# Fitting a nanobody to a helical site on a DUF3052 protein

How can a binder grip a surface where charged and oily side chains lie side by side? Covering nonpolar groups is usually favorable, while taking water away from a charge has a cost. A mostly helical site on a bacterial DUF3052 domain-containing protein poses this problem for a 121-residue nanobody.

Target sequence: MPKPAGYSGKPLWQKLGLKPGMSCLPLNSPGPYQALVDGAQDIDFVEKGPADLVHLFCPLRADLEAGIGPALAHVSPGGMLWVSWPKKSSALFRDLTEDMLREIILPTGWVDVKVCAVDSDWSGLKFLRRKTR

Starting nanobody: EVQLVESGGGLVQPGGSLRLSCAASGSTSSANLKAWYRQAPGKGRELVAGIFDSGFTLYADSVKGRFTISRDNAKNTLYLQMNSLRPEDTAVYYCAFVPLDKRTYDVETYWGQGTLVTVSS

Here is the predicted structure of the unmutated complex.
């Protein structure tokens, strides 16, 4: 039987794009964020931006609405934003869907580039600033 | 085609207030987000405030509590009330109307020509 295509066994820090020398700002993490990214080396976990990677966790649509403006402002030039929300299969799921992330974030000049599972309860969607010419 | 014209910029002292207006004309199709951006000398253009079709608003952290975005859909006009202005608010302010194609998530931003705000004593 062929294995499922496209799914990686890589550690979460690698899927997120954490690399040595980067700063990382987790926002509203449901538990110890550094445990989620265990194995990442030489990461500067900060409590205020700017940061090369900002990771915003949103249990509800209201949390995304309250958090997205500040989160975008904390991303350093050339940096990335990850937004996480509960999977529909999770007992944590309420009202925030993947499409709502796009509807709110894409008009702000950012583009989604990658989806991954964060853990059994949370999905993540990666955003980068839209390049202009 | 959509045309956006900003007005209300000028010179103001720190602590002062200004109200920016953005009049839209032409075929303005349903924009998902209407927003104010600003660009200070030597910096990139940054989002200041936005208002979605639903009425949801968002603000840059640096202006939250001081600036208020609003709209008059009947007049097709977007506003930015700027209070407690600081020298760091000095920038060219741009109006943006941002339709989103919900099937493709394509975004096309319509920009105004900008209005200069200078905050200086």
């Amino acid at each position: 039987m062929p294995k499922p295509a496209g799914y990686s066994g890589k550690p979460l820090w690698q899927k997120l794009g954490l690399k040595p020398g980067m700063s990382c700002l987790p926002l509203n993490s449901p538990g110890p964020y550094q445990a989620l990214v265990d194995g990442a080396q030489d990461i500067d976990f900060v409590e205020k931006g700017p940061a090369d990677l900002v990771h915003l966790f949103c249990p509800l649509r209201a949390d995304l609405e309250a958090g997205i403006g500040p989160a975008l402002a904390h991303v350093s030039p050339g940096g990335m934003l990850w937004v996480s929300w509960p999977k529909k299969s999770s007992a944590l799921f309420r009202d925030l869907t993947e499409d709502m992330l796009r509807e709110i974030i894409l008009p702000t000049g950012w583009v989604d580039v990658k989806v991954c599972a964060v853990d059994s309860d949370w999905s993540g969607l990666k955003f980068l600033r839209r390049k202009t010419r | 085609e959509v045309q956006l014209v900003e007005s209300g910029g000028g010179l103001v002292q720190p602590g002062g207030s200004l109200r920016l207006s953005c009049a839209a004309s032409g075929s303005t199709s349903s924009a998902n987000l209407k927003a104010w951006y600003r660009q200070a000398p030597g910096k990139g253009r940054e989002l200041v405030a936005g208002i979605f079709d639903s009425g949801f608003t968002l603000y840059a952290d640096s202006v939250k509590g001081r600036f208020t975005i609003s709209r008059d859909n009947a007049k097709n006009t977007l506003y930015l009330q700027m209070n407690s202005l600081r020298p760091e608010d000095t920038a060219v302010y741009y109006c943006a109307f941002v339709p989103l194609d919900k099937r493709t998530y394509d975004v096309e931003t319509y920009w105004g020509q900008g209005t200069l705000v200078t905050v200086s004593s």

All structures and outcomes here are computed, and none has been checked by experiment. Numbering runs sequentially along each chain, without an antibody numbering scheme. Each trial edits the parent, meaning the best nanobody so far, in its binding loops CDR1, CDR2 or CDR3.

## Trial 1

Does L to S at position 100 increase binding, decrease it or leave it unchanged?

Predicted binding decreases sharply. The parent's CDR3 leucine rests against target E103, whereas the serine variant cannot be placed reliably on the target. Serine is probably too small or too polar to supply that contact. The parent stays.

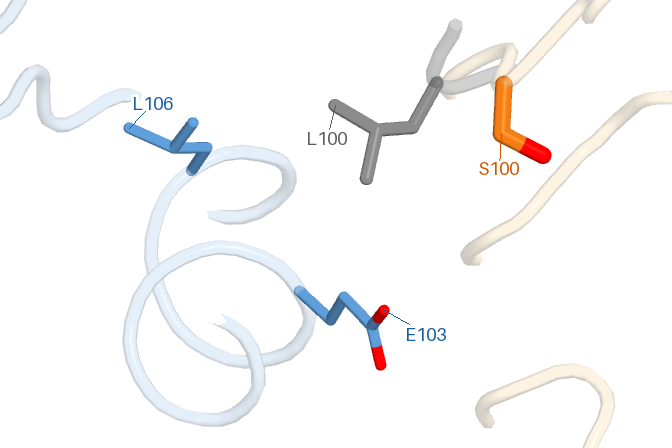
L to S at position 100, overlaid on the parent's pose, with the old side chain gray, the new one orange and target E103 and L106 blue. In every panel, a dashed line is a polar contact in that particular model; some don't hold up in repeat predictions, and the text doesn't count them.

## Trial 2

Should we worry about Y to S at position 59 together with K to H at position 102?

Yes, binding is predicted to worsen greatly. In the parent, CDR2 Y59 only grazes target G69 and P70, and CDR3 K102 grazes target E103. The variant has no dependable binding position, which such light contacts do not readily explain. Neither edit is kept.

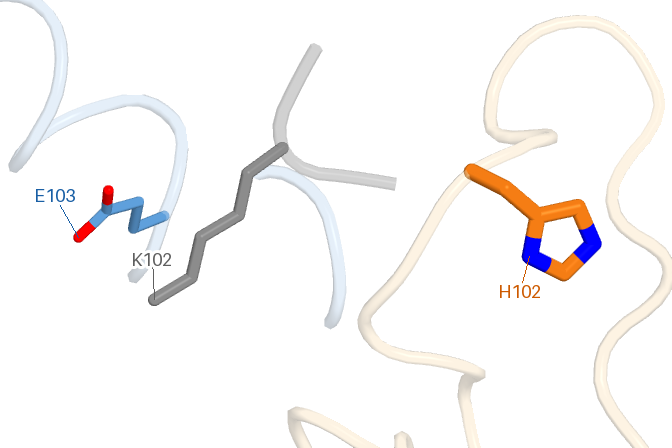
K to H at position 102, overlaid on the parent's pose beside target E103.

## Trial 3

How do F to A at position 56 and Y to S at position 105 change binding?

They severely erode modelled binding. CDR2 F56 lies against target E65, while CDR3 Y105 hydrogen-bonds to target D99 and touches R102 and L106. Without both rings, no convincing complex emerges. Lost packing surface is a likely cause, though each edit's share is unknown. Both are dropped.

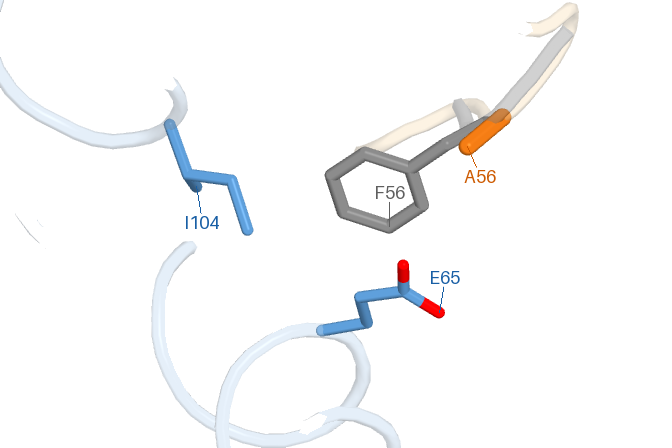
F to A at position 56, overlaid on the parent's pose near target E65 and I104.

## Trial 4

Would a variant with Y to W at position 105 outcompete the parent?

Yes, it is predicted to. This CDR3 position gives up its hydrogen bond to target D99 but now lies across target D99, R102, E103 and L106. Binder K102 also gains contact with target E103. Charged side chains have nonpolar carbon stems, and covering these with a broader ring plausibly outweighs the lost bond. The variant becomes the parent.

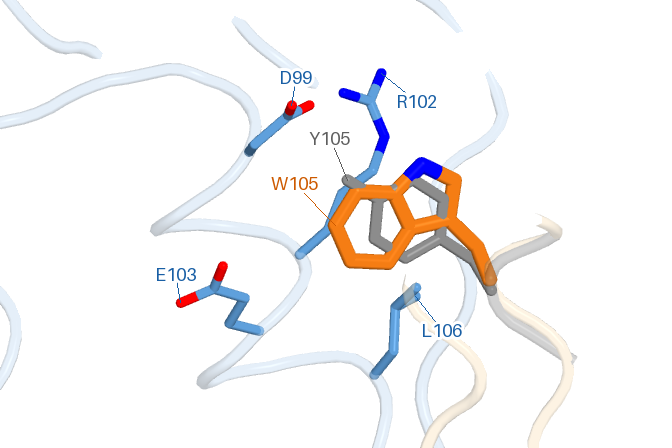
Y to W at position 105, with target D99, R102, E103 and L106.

## Trial 5

Which way does affinity shift with F to W at position 52 and L to V at position 100?

Predicted affinity rises, and both edits carry forward. In CDR2, W52 keeps phenylalanine's contact with target I104, reaches T108 and hydrogen-bonds to the I104 backbone. Tryptophan has a ring NH that phenylalanine lacks. In CDR3, V100 meets target P107, where leucine meets E103 and L106.

Elsewhere, binder L58 gains contact with target G69, binder N32 loses its bond to the target E103 backbone, and binder L33 and L47 lose contact with target T108. The exchange appears worthwhile, but neither edit can take sole credit.

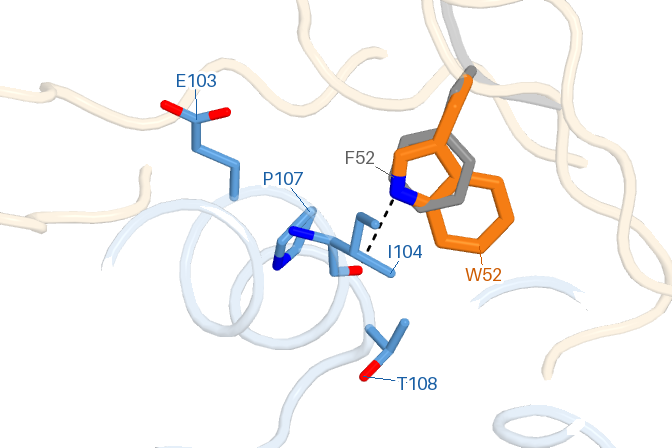
F to W at position 52, with target E103, I104, P107 and T108.

## Trial 6

Is binding increased, decreased or unchanged by W to Y at position 105?

Computed binding is greatly decreased. Tyrosine restores the hydrogen bond to target D99 and touches D99, R102 and L106, but loses E103. Binder S54 also gains a hydrogen bond to target E65. Broad coverage seems to matter more here than these bonds, and W105 stays.

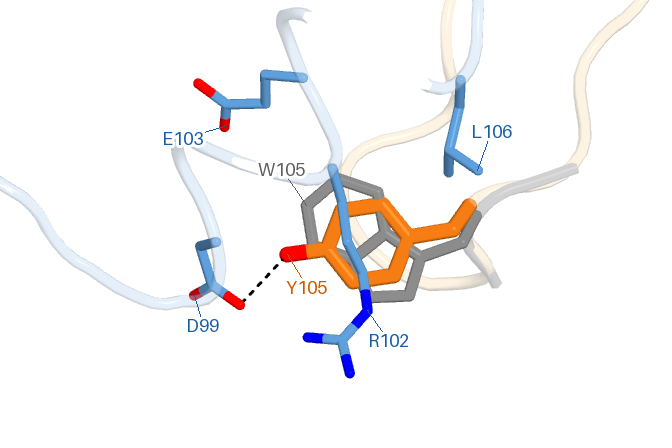
W to Y at position 105, with target D99, R102, E103 and L106.

## Trial 7

Is there reason to fear N to G at position 32 combined with L to F at position 58?

Yes, much weaker binding is expected. CDR1 loses the asparagine's faint contacts with target E103 and P107. In CDR2, F58 meets target G69 as leucine does, and binder S54 gains a hydrogen bond to target E65. These contacts leave the drop unexplained, though glycine might loosen its loop or the ring might fit awkwardly. The parent stays.

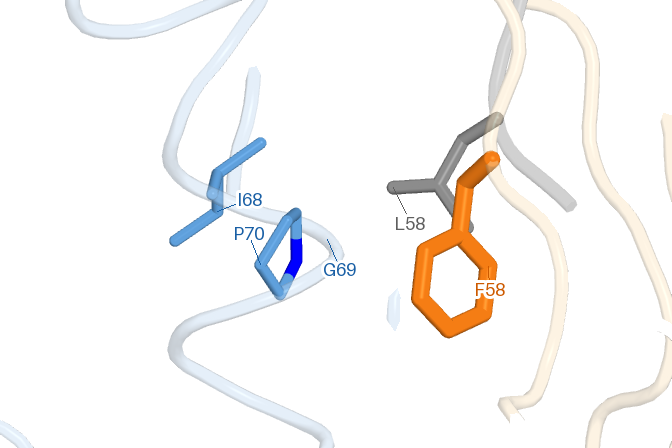
L to F at position 58, with target I68, G69 and P70.

## Trial 8

What do L to V at position 33 and K to R at position 102 do to binding?

They leave predicted binding about as it is. CDR1 V33 still touches target P107, and the new CDR3 arginine keeps lysine's salt bridge to target E103. Binder W52 switches its backbone partner from target I104 to E103, framework Y37 bonds to the target P107 backbone, and binder L58 leaves target G69. Similar side-chain chemistry may explain the tolerance. The parent is retained.

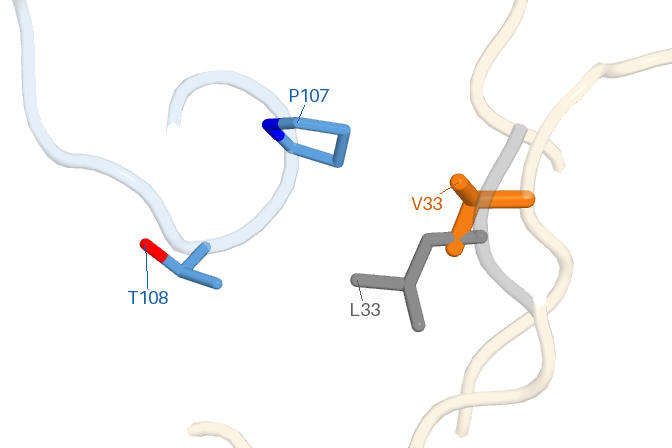
L to V at position 33, with target P107 and T108.

## Trial 9

Would W to H at position 52 plus W to R at position 105 beat the parent?

No, the variant is predicted to lose by a wide margin. H52 touches target I104 but loses the backbone bond and the T108 contact. R105 retains only target R102, bringing positive charges together, and binder L58 loses target G69. Reduced packing and repulsion may both contribute. Both tryptophans stay.

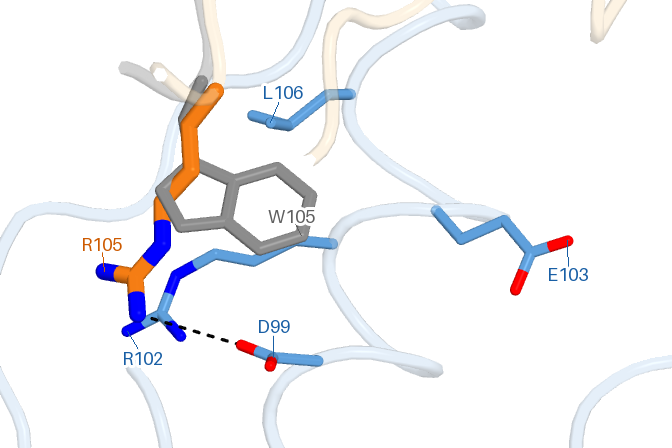
W to R at position 105, with target D99, R102, E103 and L106.

## Trial 10

In which direction do A to V at position 31 and T to K at position 57 move affinity?

Modelled affinity moves upward, and both edits join the parent. Neither position 31 in CDR1 nor 57 in CDR2 touches the target consistently, before or after. Binder W52 gains a hydrogen bond to the target E103 backbone, so an indirect effect on loop shape is possible, but the contacts establish no cause.

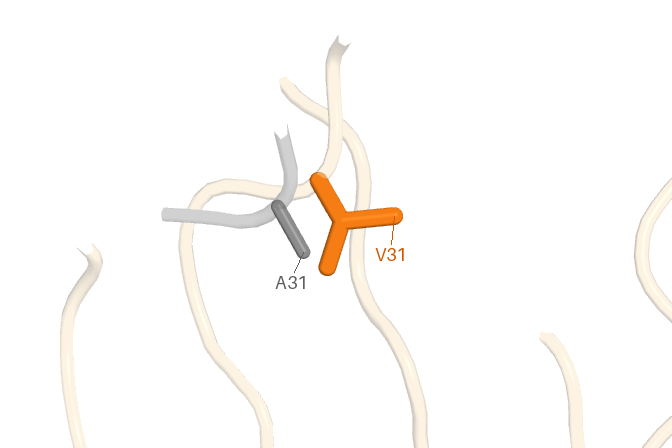
A to V at position 31, with no target residue near enough to draw.

## Trial 11

Does W to I at position 52 raise binding, lower it or make no difference?

It lowers predicted binding steeply. Tryptophan bonds to the backbone of target E103 and I104 and nestles against I104 and T108. Isoleucine touches target E65 instead, and the nanobody shifts: its S54 bonds to target E65, its F56 reaches target A66 and its L58 leaves target G69. This suggests that W52 anchors the orientation, and it is retained.

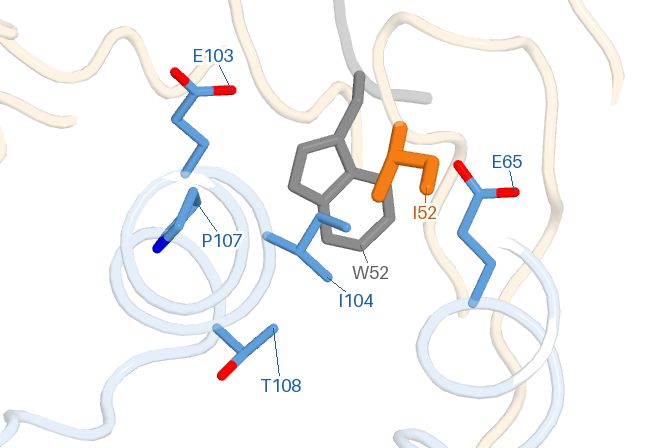
W to I at position 52, with target E65, E103, I104, P107 and T108.

## Trial 12

Should V to Q at position 98 with W to E at position 105 concern us?

Yes, computed binding is far worse, with no credible docked arrangement. In the parent's CDR3, V98 meets target P107 and W105 covers target D99, R102, E103 and L106. Glutamine would put a polar group by the proline, and glutamate would face acidic neighbors. Either could be costly, and neither is kept.

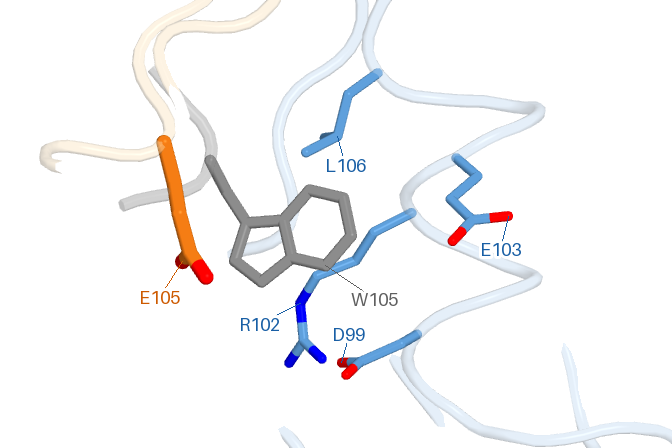
W to E at position 105, overlaid on the parent's pose near target D99, R102, E103 and L106.

## Trial 13

How does binding respond to N to Y at position 32 and K to Y at position 102?

It is predicted to erode badly, and the variant's placement becomes uncertain. Binder N32 only brushes target E103 and P107, while binder K102 lies against E103 and forms a salt bridge with it. Losing that charge pair or crowding position 32 could be responsible. The parent stays.

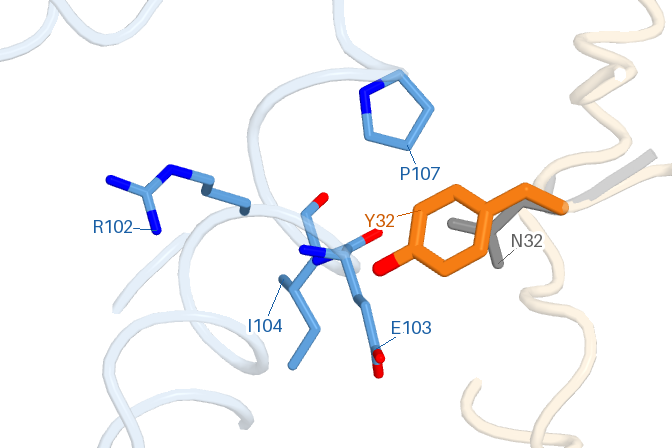
N to Y at position 32, overlaid on the parent's pose near target R102, E103, I104 and P107.

## Trial 14

Would N to T at position 32 with S to R at position 54 outcompete the parent?

Probably not, as they are evenly matched in the prediction. T32 skims target E103 and P107 as asparagine does. In CDR2, arginine replaces serine's slight contact with target R61 with a nearby like charge, at no evident net cost. Water may screen the repulsion. Neither edit carries forward.

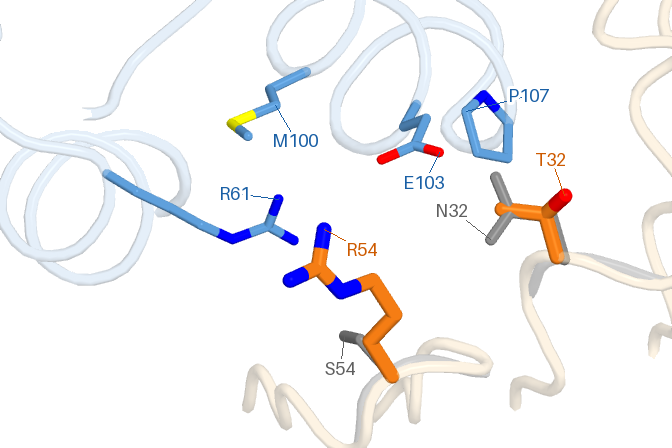
N to T at position 32 and S to R at position 54, with target R61, M100, E103 and P107.

## Trial 15

Which way does F to T at position 56 push affinity?

Expected affinity falls a long way. The parent's CDR2 ring sits against target E65 and I68, and the threonine variant has no trustworthy fit. A short polar side chain probably cannot span that surface, consistent with the earlier pair containing alanine here. F56 stays.

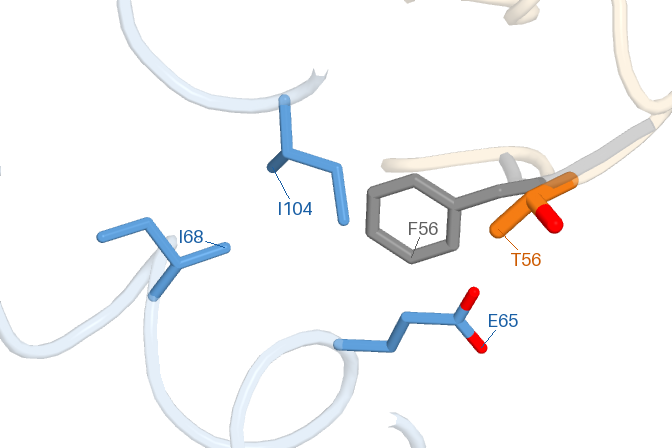
F to T at position 56, overlaid on the parent's pose near target E65, I68 and I104.

## Trial 16

Do L to F at position 58 and V to F at position 98 increase, decrease or preserve binding?

They greatly decrease modelled binding, leaving no well-defined complex. Binder L58 and V98 already touch target G69 and P107, respectively, so larger rings may lack room. Both pairs containing F58 fare poorly, but neither isolates it. The parent is unchanged.

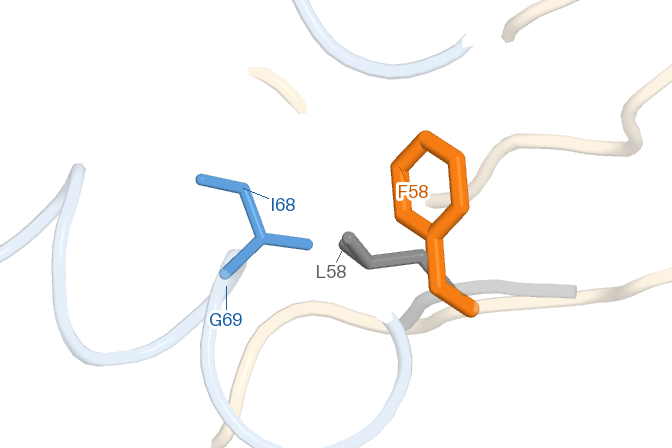
L to F at position 58, overlaid on the parent's pose near target I68 and G69.

## Trial 17

Need we worry about S to A at position 54 alongside V to T at position 100?

Yes, predicted binding worsens drastically, and the nanobody cannot be positioned with confidence. Binder S54 scarcely reaches target R61, whereas V100 rests on target P107. Threonine resembles valine in shape, but its hydroxyl may suit the proline poorly. The alanine could also contribute, and both edits are dropped.

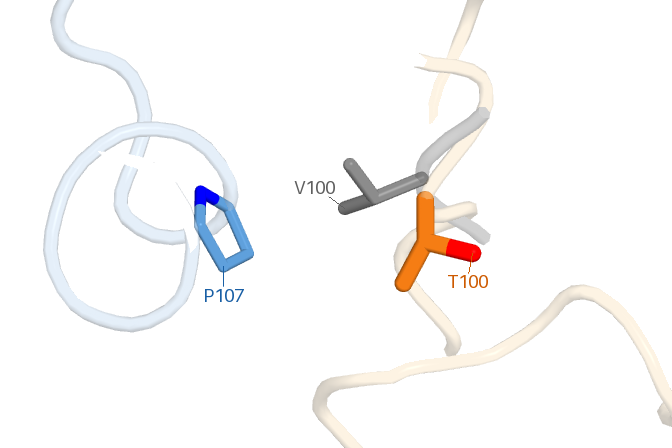
V to T at position 100, overlaid on the parent's pose beside target P107.

## Trial 18

What does S to Q at position 54 do to binding?

It strongly erodes computed binding, and no reliable arrangement is found. Serine's marginal contact with target R61 does not explain this, especially since the larger arginine is tolerated here alongside T32. The parent stays.

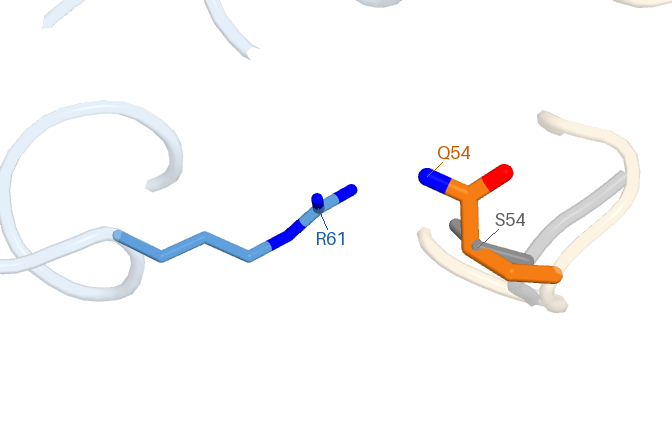
S to Q at position 54, overlaid on the parent's pose beside target R61.

## What this target wants from a binder

The best design comes from trial 10 and is predicted to bind far better than the start, with a confidently modelled interface. It carries V31, W52, K57, V100 and W105.

Final nanobody: EVQLVESGGGLVQPGGSLRLSCAASGSTSSVNLKAWYRQAPGKGRELVAGIWDSGFKLYADSVKGRFTISRDNAKNTLYLQMNSLRPEDTAVYYCAFVPVDKRTWDVETYWGQGTLVTVSS

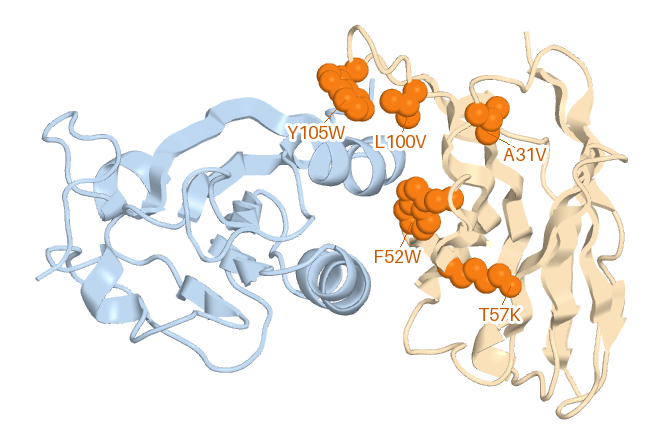
The final complex, with the target pale blue, the binder pale orange and side chains that differ from the start as orange spheres.

The predictions favor large aromatic side chains at binder positions 52, 56 and 105, each supported by an edit made alone. W52 combines packing against target I104 and T108 with backbone hydrogen bonding. F56 covers target E65 and I68. W105 spreads across target D99, R102, E103 and L106, where even tyrosine does less well.

Around these rings, the favored design uses aliphatic side chains: binder L33, V98 and V100 surround target P107, binder V107 meets target L106, and binder L58 meets target G69. A positive residue at binder position 102 appears to suit target E103. Binder V31 and K57 are favored as a pair, for unclear reasons.

The predictions argue against shrinking the aromatic anchors or placing serine at binder position 100. Paired edits suggest, less firmly, avoiding charge at 105, polar groups at 98 and 100, and added bulk at 58 and 98. Even a lightly engaged position such as 54 can be sensitive, so sparse contact does not guarantee freedom to edit.